The site on the bacterial toxin RelG posed a problem of mixed chemistry. Its helices set aliphatic side chains among charged ones, next to a strand and the loop that begins the chain. A binder had to cover nonpolar surface while finding partners for any polar groups it took away from water.

Target sequence: MAQTPYHVKIAPAAQRHIRALPAKNQKTIIKLIEALAINPRPPGVTKIEGMTGLYSEDVNHHRLIYKVEEQEVLLLMVK

The starting binder, a 122-residue nanobody (VHH): QVQLAESGGGLVQAGGSLRLSCAASGRPDRIIIMGWFRQAPGKERDFVAGIGWSTGETYYADSVKGRFTITRDNYKNTLYLQMDSLKPEDTAVYYCKGYFLRLSTMIVFTVWGQGTLVTVSS

Predicted starting complex, target first:
């Protein structure tokens, strides 16, 4: 069955980091948010040890830490 | 406030084609994903097709792969669905749905359109 897009929520720490980025970098992060909404578990994604549903992904010089539950993604950190 | 308006529905014979449009208005800060859903009489609303707005990456329900094509126009904030080789089973109200990011709050919110009826006769 084809999958409904994930609803991405952005935690306060991630919000603060994104707001501090130059506009070019913010556009890059928005594309990453789009990718998470389509598929938050791409091949080779890193699960964070000891936490169910917690993932880490390094993309375009950023590290994303996020949690996946049902049809939601909570973006916890952007480094 | 963001609004979505579908158009292009109608009556068509099996084997025919229709093109649906969905225009977004109300100045969304960022469109993340837009997609099409459909609801047949007495059934729940089912996913049909989606597209990532910045990348153009598309994905489809198995029942429409190879027959339907989703596209978008970034400049017009308009989503399209080209429906070919239509079957009576495709009869439904088709809804546009958008996922938007409001930059001032960093909240992702969703909007549904009002729907457009597609009837495929045998």
């Amino acid at each position: 069955m084809a999958q409904t897009p994930y609803h991405v929520k952005i935690a306060p720490a991630a919000q603060r980091h994104i707001r501090a980025l130059p506009a070019k970098n913010q556009k890059t992060i928005i594309k990453l948010i789009e990718a998470l909404a389509i598929n938050p578990r791409p091949p080779g994604v890193t699960k964070i040890e000891g936490m169910t549903g917690l993932y880490s992904e390094d993309v375009n010089h950023h590290r994303l830490i996020y949690k996946v539950e049902e049809q939601e993604v909570l973006l916890l950190m952007v480094k | 406030q963001v609004q979505l308006a579908e158009s292009g529905g109608g009556l068509v014979q099996a084997g025919g084609s229709l093109r649906l449009s969905c225009a977004a208005s109300g100045r969304p800060d960022r469109i993340i994903i837009m997609g099409w859903f459909r609801q047949a009489p007495g059934k729940e609303r089912d996913f049909v097709a989606g597209i990532g707005w910045s990348t153009g990456e598309t994905y489809y329900a198995d029942s429409v792969k190879g027959r339907f094509t989703i596209t978008r126009d970034n400049y017009k904030n308009t989503l399209y669905l080209q429906m070919d080789s239509l079957k009576p089973e495709d009869t439904a109200v088709y809804y546009c749905k958008g996922y938007f990011l409001r930059l001032s709050t960093m909240i992702v919110f969703t909007v549904w359109g009002q729907g457009t009826l597609v009837t495929v006769s045998s």

Residues are numbered sequentially along each chain, not by an antibody scheme. Every structure and outcome here reflects a computed view of the interface, not a laboratory measurement. Each step mutated the running best, initially the starting design.

## Step 1: I33S

With I33S in place, the target was predicted to be engaged far worse than by the running best. Ile33, in the binder's CDR1, had rested against the target's Pro5, Ala37 and Ile38, bridging loop and helix. Small, polar serine probably left that nonpolar patch uncovered, and the variant could not be placed reliably.

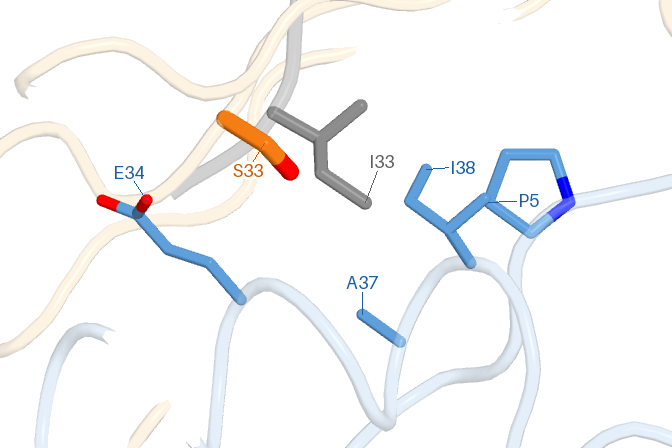
I33S beside the target's Pro5, Glu34, Ala37 and Ile38, with the old side chain gray, the new one orange and target residues blue. Here and below, any dashes link polar atoms that lie close in one sampled model; the discussion ignores those that don't recur across predictions.

## Step 2: G52Y

With G52Y, the modelled binder held the target much less firmly. Gly52 in CDR2 had only grazed the target's Glu34 and Ile38, and no trustworthy complex emerged with tyrosine. The ring may have found no room so close to the helix.

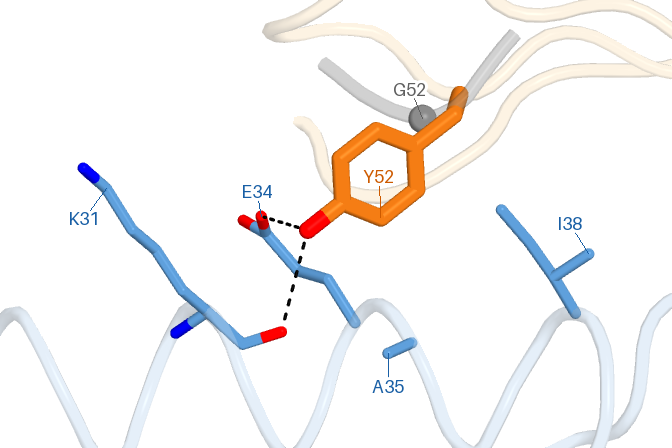
G52Y near the target's Lys31, Glu34, Ala35 and Ile38.

## Step 3: G52S

Introducing G52S brought a steep decline in predicted binding. Even this small side chain left the binding mode uncertain. Together with the tyrosine result, this suggested that CDR2 needed glycine here, either to approach the target's Glu34 and Ile38 closely or to adopt its backbone shape.

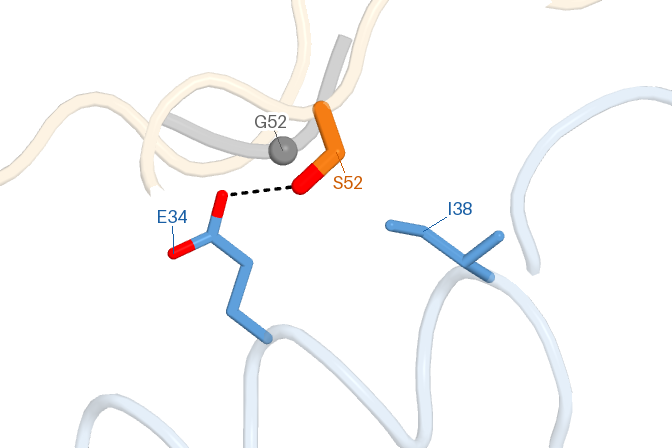
G52S near the target's Glu34 and Ile38.

## Step 4: T55S

The T55S variant's computed binding was stronger than that of the running best, and the mutation was carried forward. Thr55 in CDR2 had formed backbone and side-chain hydrogen bonds with the target's Glu34, and serine kept both. The contacts thus did not explain the gain, although removing the branching methyl group may have eased the loop's fit.

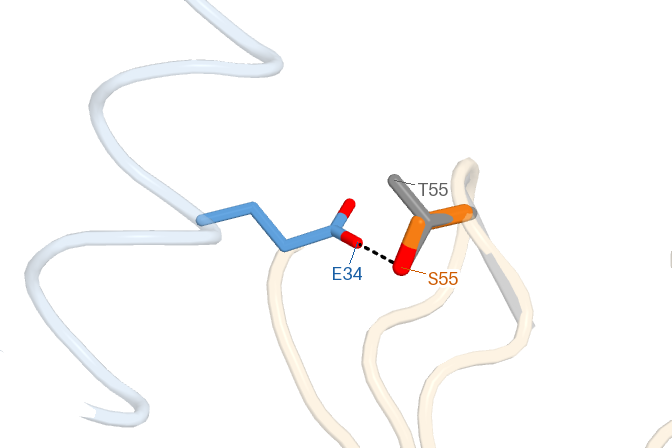
T55S beside the target's Glu34.

## Step 5: L101E

As a variant of the running best, L101E was predicted to be a far weaker binder. Leu101 in CDR3 had lain against the target's Ile30, and with glutamate no dependable arrangement was found. Pressing a carboxylate against hydrocarbon costs it water without supplying a partner, a likely reason for the loss.

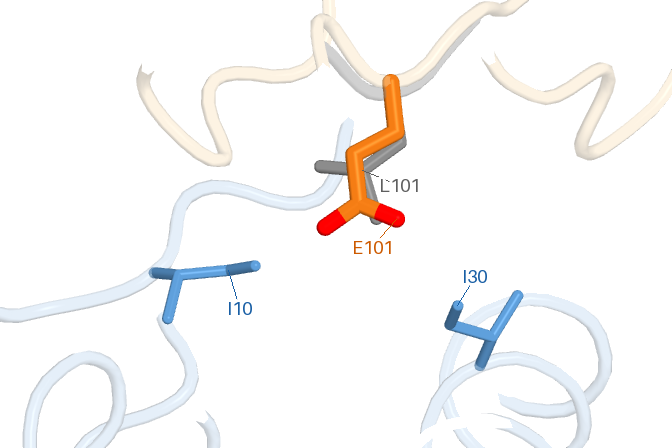
L101E, laid onto the earlier design's pose, with the target's Ile10 and Ile30.

## Step 6: F109Y

No effect on affinity was expected from F109Y, and the running best stayed unchanged. Phe109 in CDR3 had merely brushed the target's His7, and tyrosine did the same. The added hydroxyl apparently had little to gain or disturb at this margin of the interface.

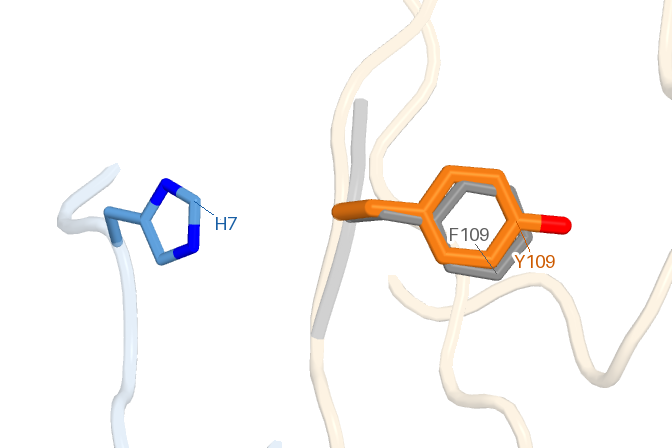
F109Y near the target's His7.

## Step 7: L103F

With L103F in place, the target was engaged less well in the model than by the running best. Leu103 in CDR3 had made a backbone hydrogen bond to the target's Arg19, whereas phenylalanine lacked that bond and leaned on the target's Ile30. The ring may have shifted the loop, gaining a nonpolar contact that did not repay the loss.

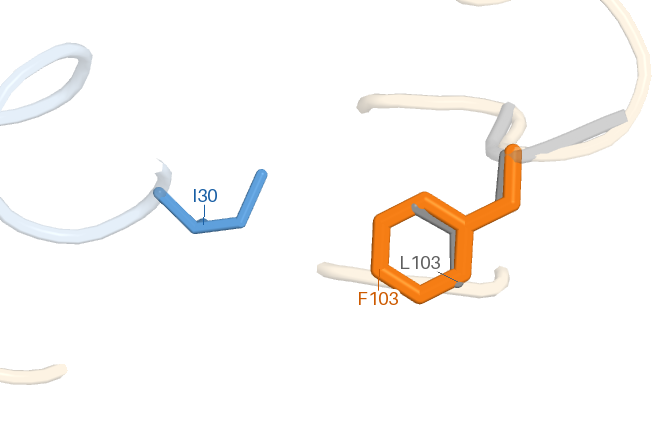
L103F beside the target's Ile30.

## Step 8: Y99L

With Y99L, the binder was predicted to hold the target far less firmly. Tyr99 in CDR3 had lain against the target's Pro5, while leucine met His7 instead. The binder's Val108 gained contact with the target's Ile10, but in CDR2, Ser54 lost its contact with Lys31 and its side-chain hydrogen bond to Glu34, and Glu57 parted from Ile38. Aromatic rings pair well with proline, and this one may have helped seat the whole binder.

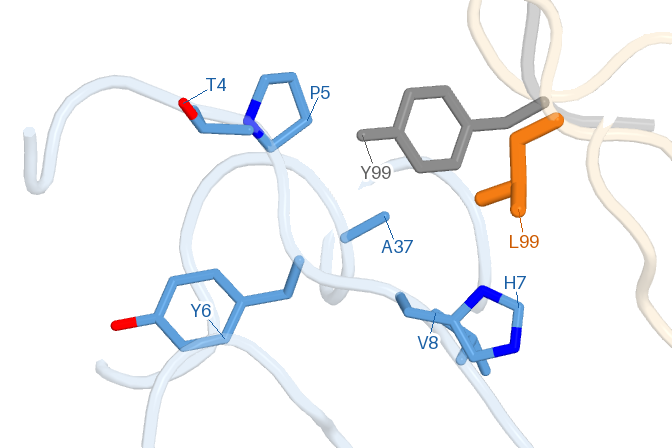
Y99L among the target's Thr4, Pro5, Tyr6, His7, Val8 and Ala37.

## Step 9: S55R

Introducing S55R produced no appreciable shift in predicted binding, so serine remained. Arginine kept the backbone hydrogen bond to the target's Glu34 but lost the side-chain one, and formed no salt bridge in its place. The hydroxyl therefore seemed dispensable. Like serine and unlike threonine, arginine is unbranched at its beta carbon, which might explain why they fared alike.

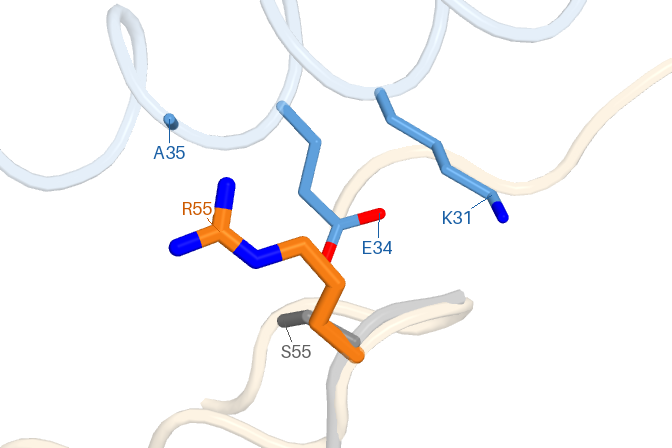
S55R near the target's Lys31, Glu34 and Ala35.

## Step 10: Y59D

The modelled binding of the Y59D variant was much weaker than that of the running best. Tyr59 in CDR2 had covered the target's Pro5 and Ile38, while the aspartate variant had no well-defined position on the target. A short, charged side chain was presumably a poor neighbour for these nonpolar residues.

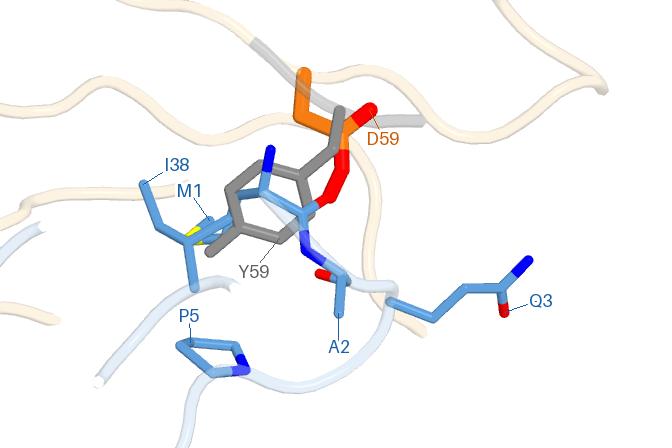
Y59D near the target's Ala2, Gln3, Pro5 and Ile38.

## Step 11: I32S

As a variant of the running best, I32S was a far weaker binder by prediction. Ile32 in CDR1 had pressed against the target's Glu34, whose side chain is hydrocarbon up to its charged tip. Serine gave no credible complex, suggesting that nonpolar bulk mattered more here than a possible hydrogen bond.

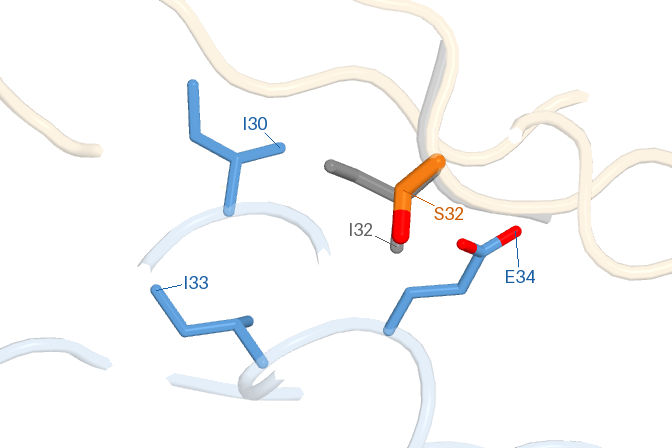
I32S beside the target's Ile30, Ile33 and Glu34.

## Step 12: M106L

The predicted effect of M106L on affinity was beneficial, and it joined T55S in the running best. Met106 in CDR3 had contacted the target's Ile10, Gln15 and Ile18, and leucine kept the latter two while exchanging Ile10 for Arg19. Being less flexible, leucine may have settled against this helix at lower cost. The gain came although the binder's Ser54 lost its contact with Lys31 and its side-chain hydrogen bond to Glu34.

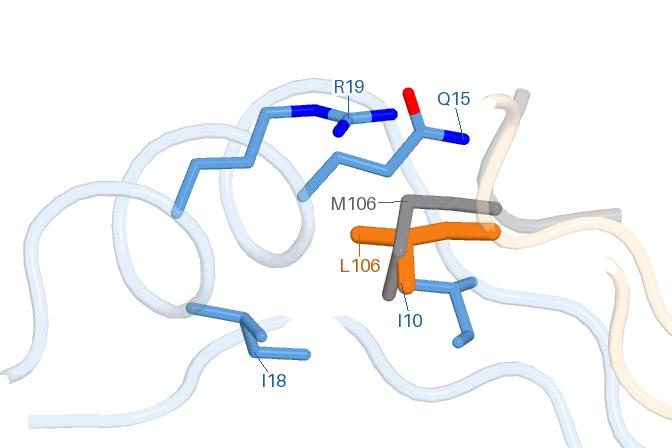
M106L among the target's Ile10, Gln15, Ile18 and Arg19.

## Step 13: T110L

With T110L in place, the computed engagement of the target was far worse than with the running best. Thr110 in CDR3 had only skimmed the target's His7, yet leucine left the complex unresolved. So slight a contact did not account for the loss, and threonine may instead have supported the shape of CDR3.

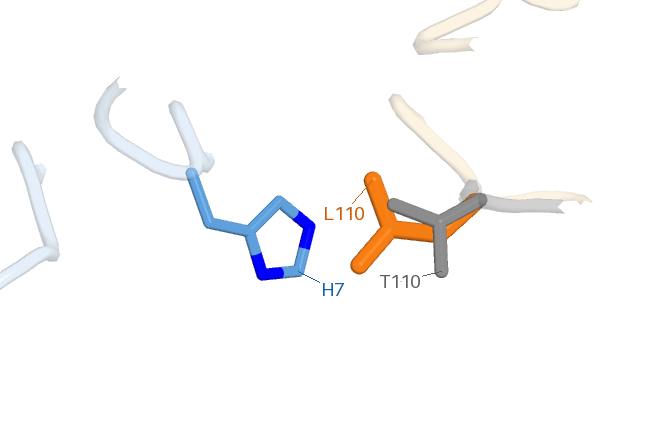
T110L near the target's His7.

## Step 14: I32L

With I32L, the binder held the target more firmly in the prediction, and this variant became the running best. Where isoleucine had pressed on the target's Glu34, leucine lay lightly along Ile30, Ile33 and Glu34, and the binder's Ser54 regained its side-chain hydrogen bond to Glu34. Moving the branch outward kept the bulk that serine had lacked, and perhaps let the glutamate sit better against CDR2.

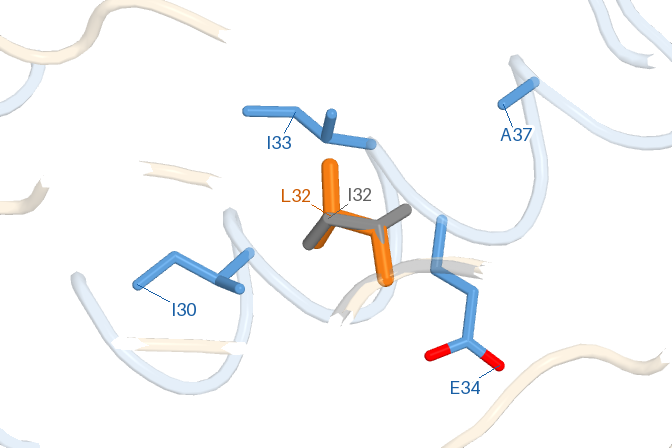
I32L beside the target's Ile30, Ile33, Glu34 and Ala37.

## Step 15: Y59I

Introducing Y59I left predicted binding about the same, and tyrosine was retained. Isoleucine kept the contact with the target's Pro5 but not with Ile38. Elsewhere, the binder's Leu103 gained a backbone hydrogen bond to Arg19, while its framework residue Phe47 lost contact with Ala2. Set beside the aspartate result, this implied a need for nonpolar surface rather than for a ring.

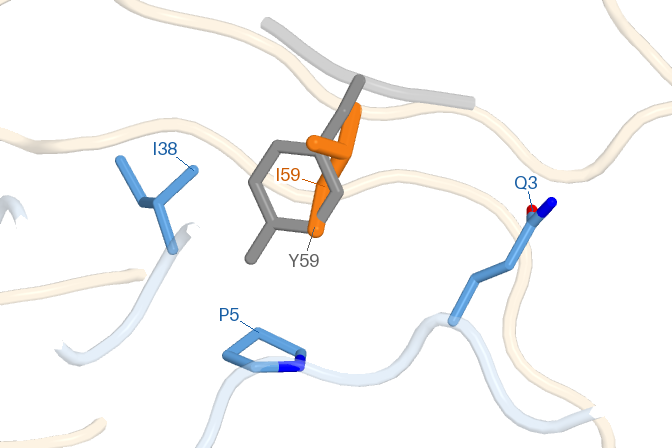
Y59I near the target's Gln3, Pro5 and Ile38.

## Step 16: L32G

The L32G variant's predicted binding was far weaker than that of the running best. Glycine removed the side chain that had lightly met the target's Ile30, Ile33 and Glu34, and no convincing complex remained. As with serine, the likely cause was lost nonpolar bulk, which may have supported CDR1 as well as covering the helix.

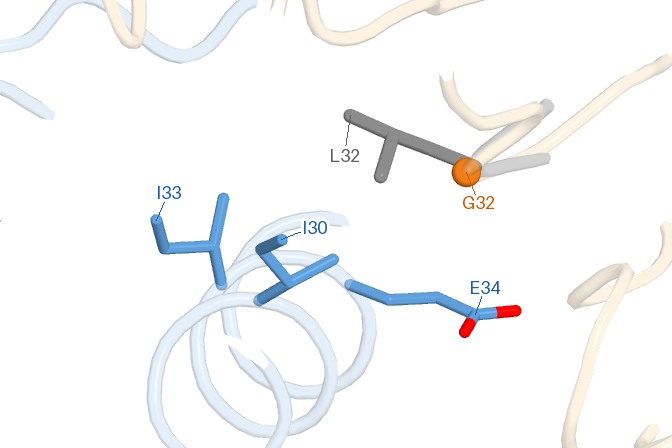
L32G beside the target's Ile30, Ile33 and Glu34.

## The resulting design

The best design overall carried I32L, T55S and M106L. Its interface was modelled with confidence, and its predicted binding was far better than that of the starting nanobody.

Final sequence: QVQLAESGGGLVQAGGSLRLSCAASGRPDRILIMGWFRQAPGKERDFVAGIGWSSGETYYADSVKGRFTITRDNYKNTLYLQMDSLKPEDTAVYYCKGYFLRLSTLIVFTVWGQGTLVTVSS

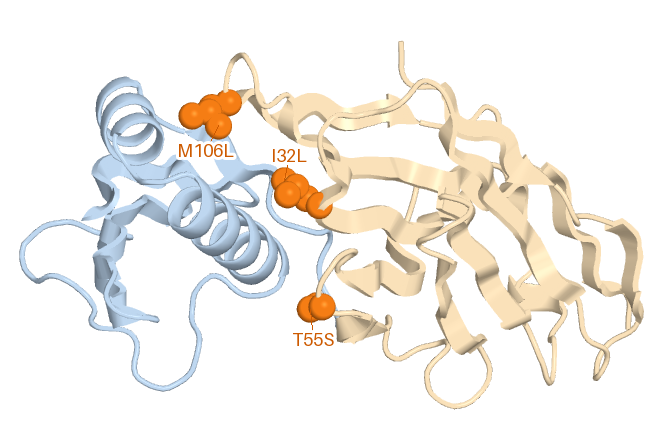
The whole final complex, with the target pale blue, the binder pale orange and side chains that differ from the start as orange spheres.

## What the target asked of a binder

The predictions favored nonpolar cover over the target's Pro5, Ala37 and Ile38, supplied by the binder's Ile33, the ring of Tyr99, and tyrosine or isoleucine at position 59. They also favored Leu101 against the target's Ile30, Leu32 along the same helix, and Leu106 against Gln15, Ile18 and Arg19.

The main polar anchor in the models was the target's Glu34, held by hydrogen bonds from the binder's Trp53, Ser54 and Ser55. This loop did best with glycine at position 52 and serine or arginine at 55. Backbone hydrogen bonds from the binder's Ser104 to Arg19 and Val108 to His7, and framework contacts with the target's first residues, extended the interface, though mutation never tested them directly.

The predictions disfavored small residues at binder positions 32 and 33, acidic ones at 59 and 101, and either side chain tried at 52. They also argued against leucine at 99 or 110 and phenylalanine at 103. Light contact was no guarantee of freedom: position 109 accepted tyrosine, but Leu32, Gly52 and Thr110 were best preserved.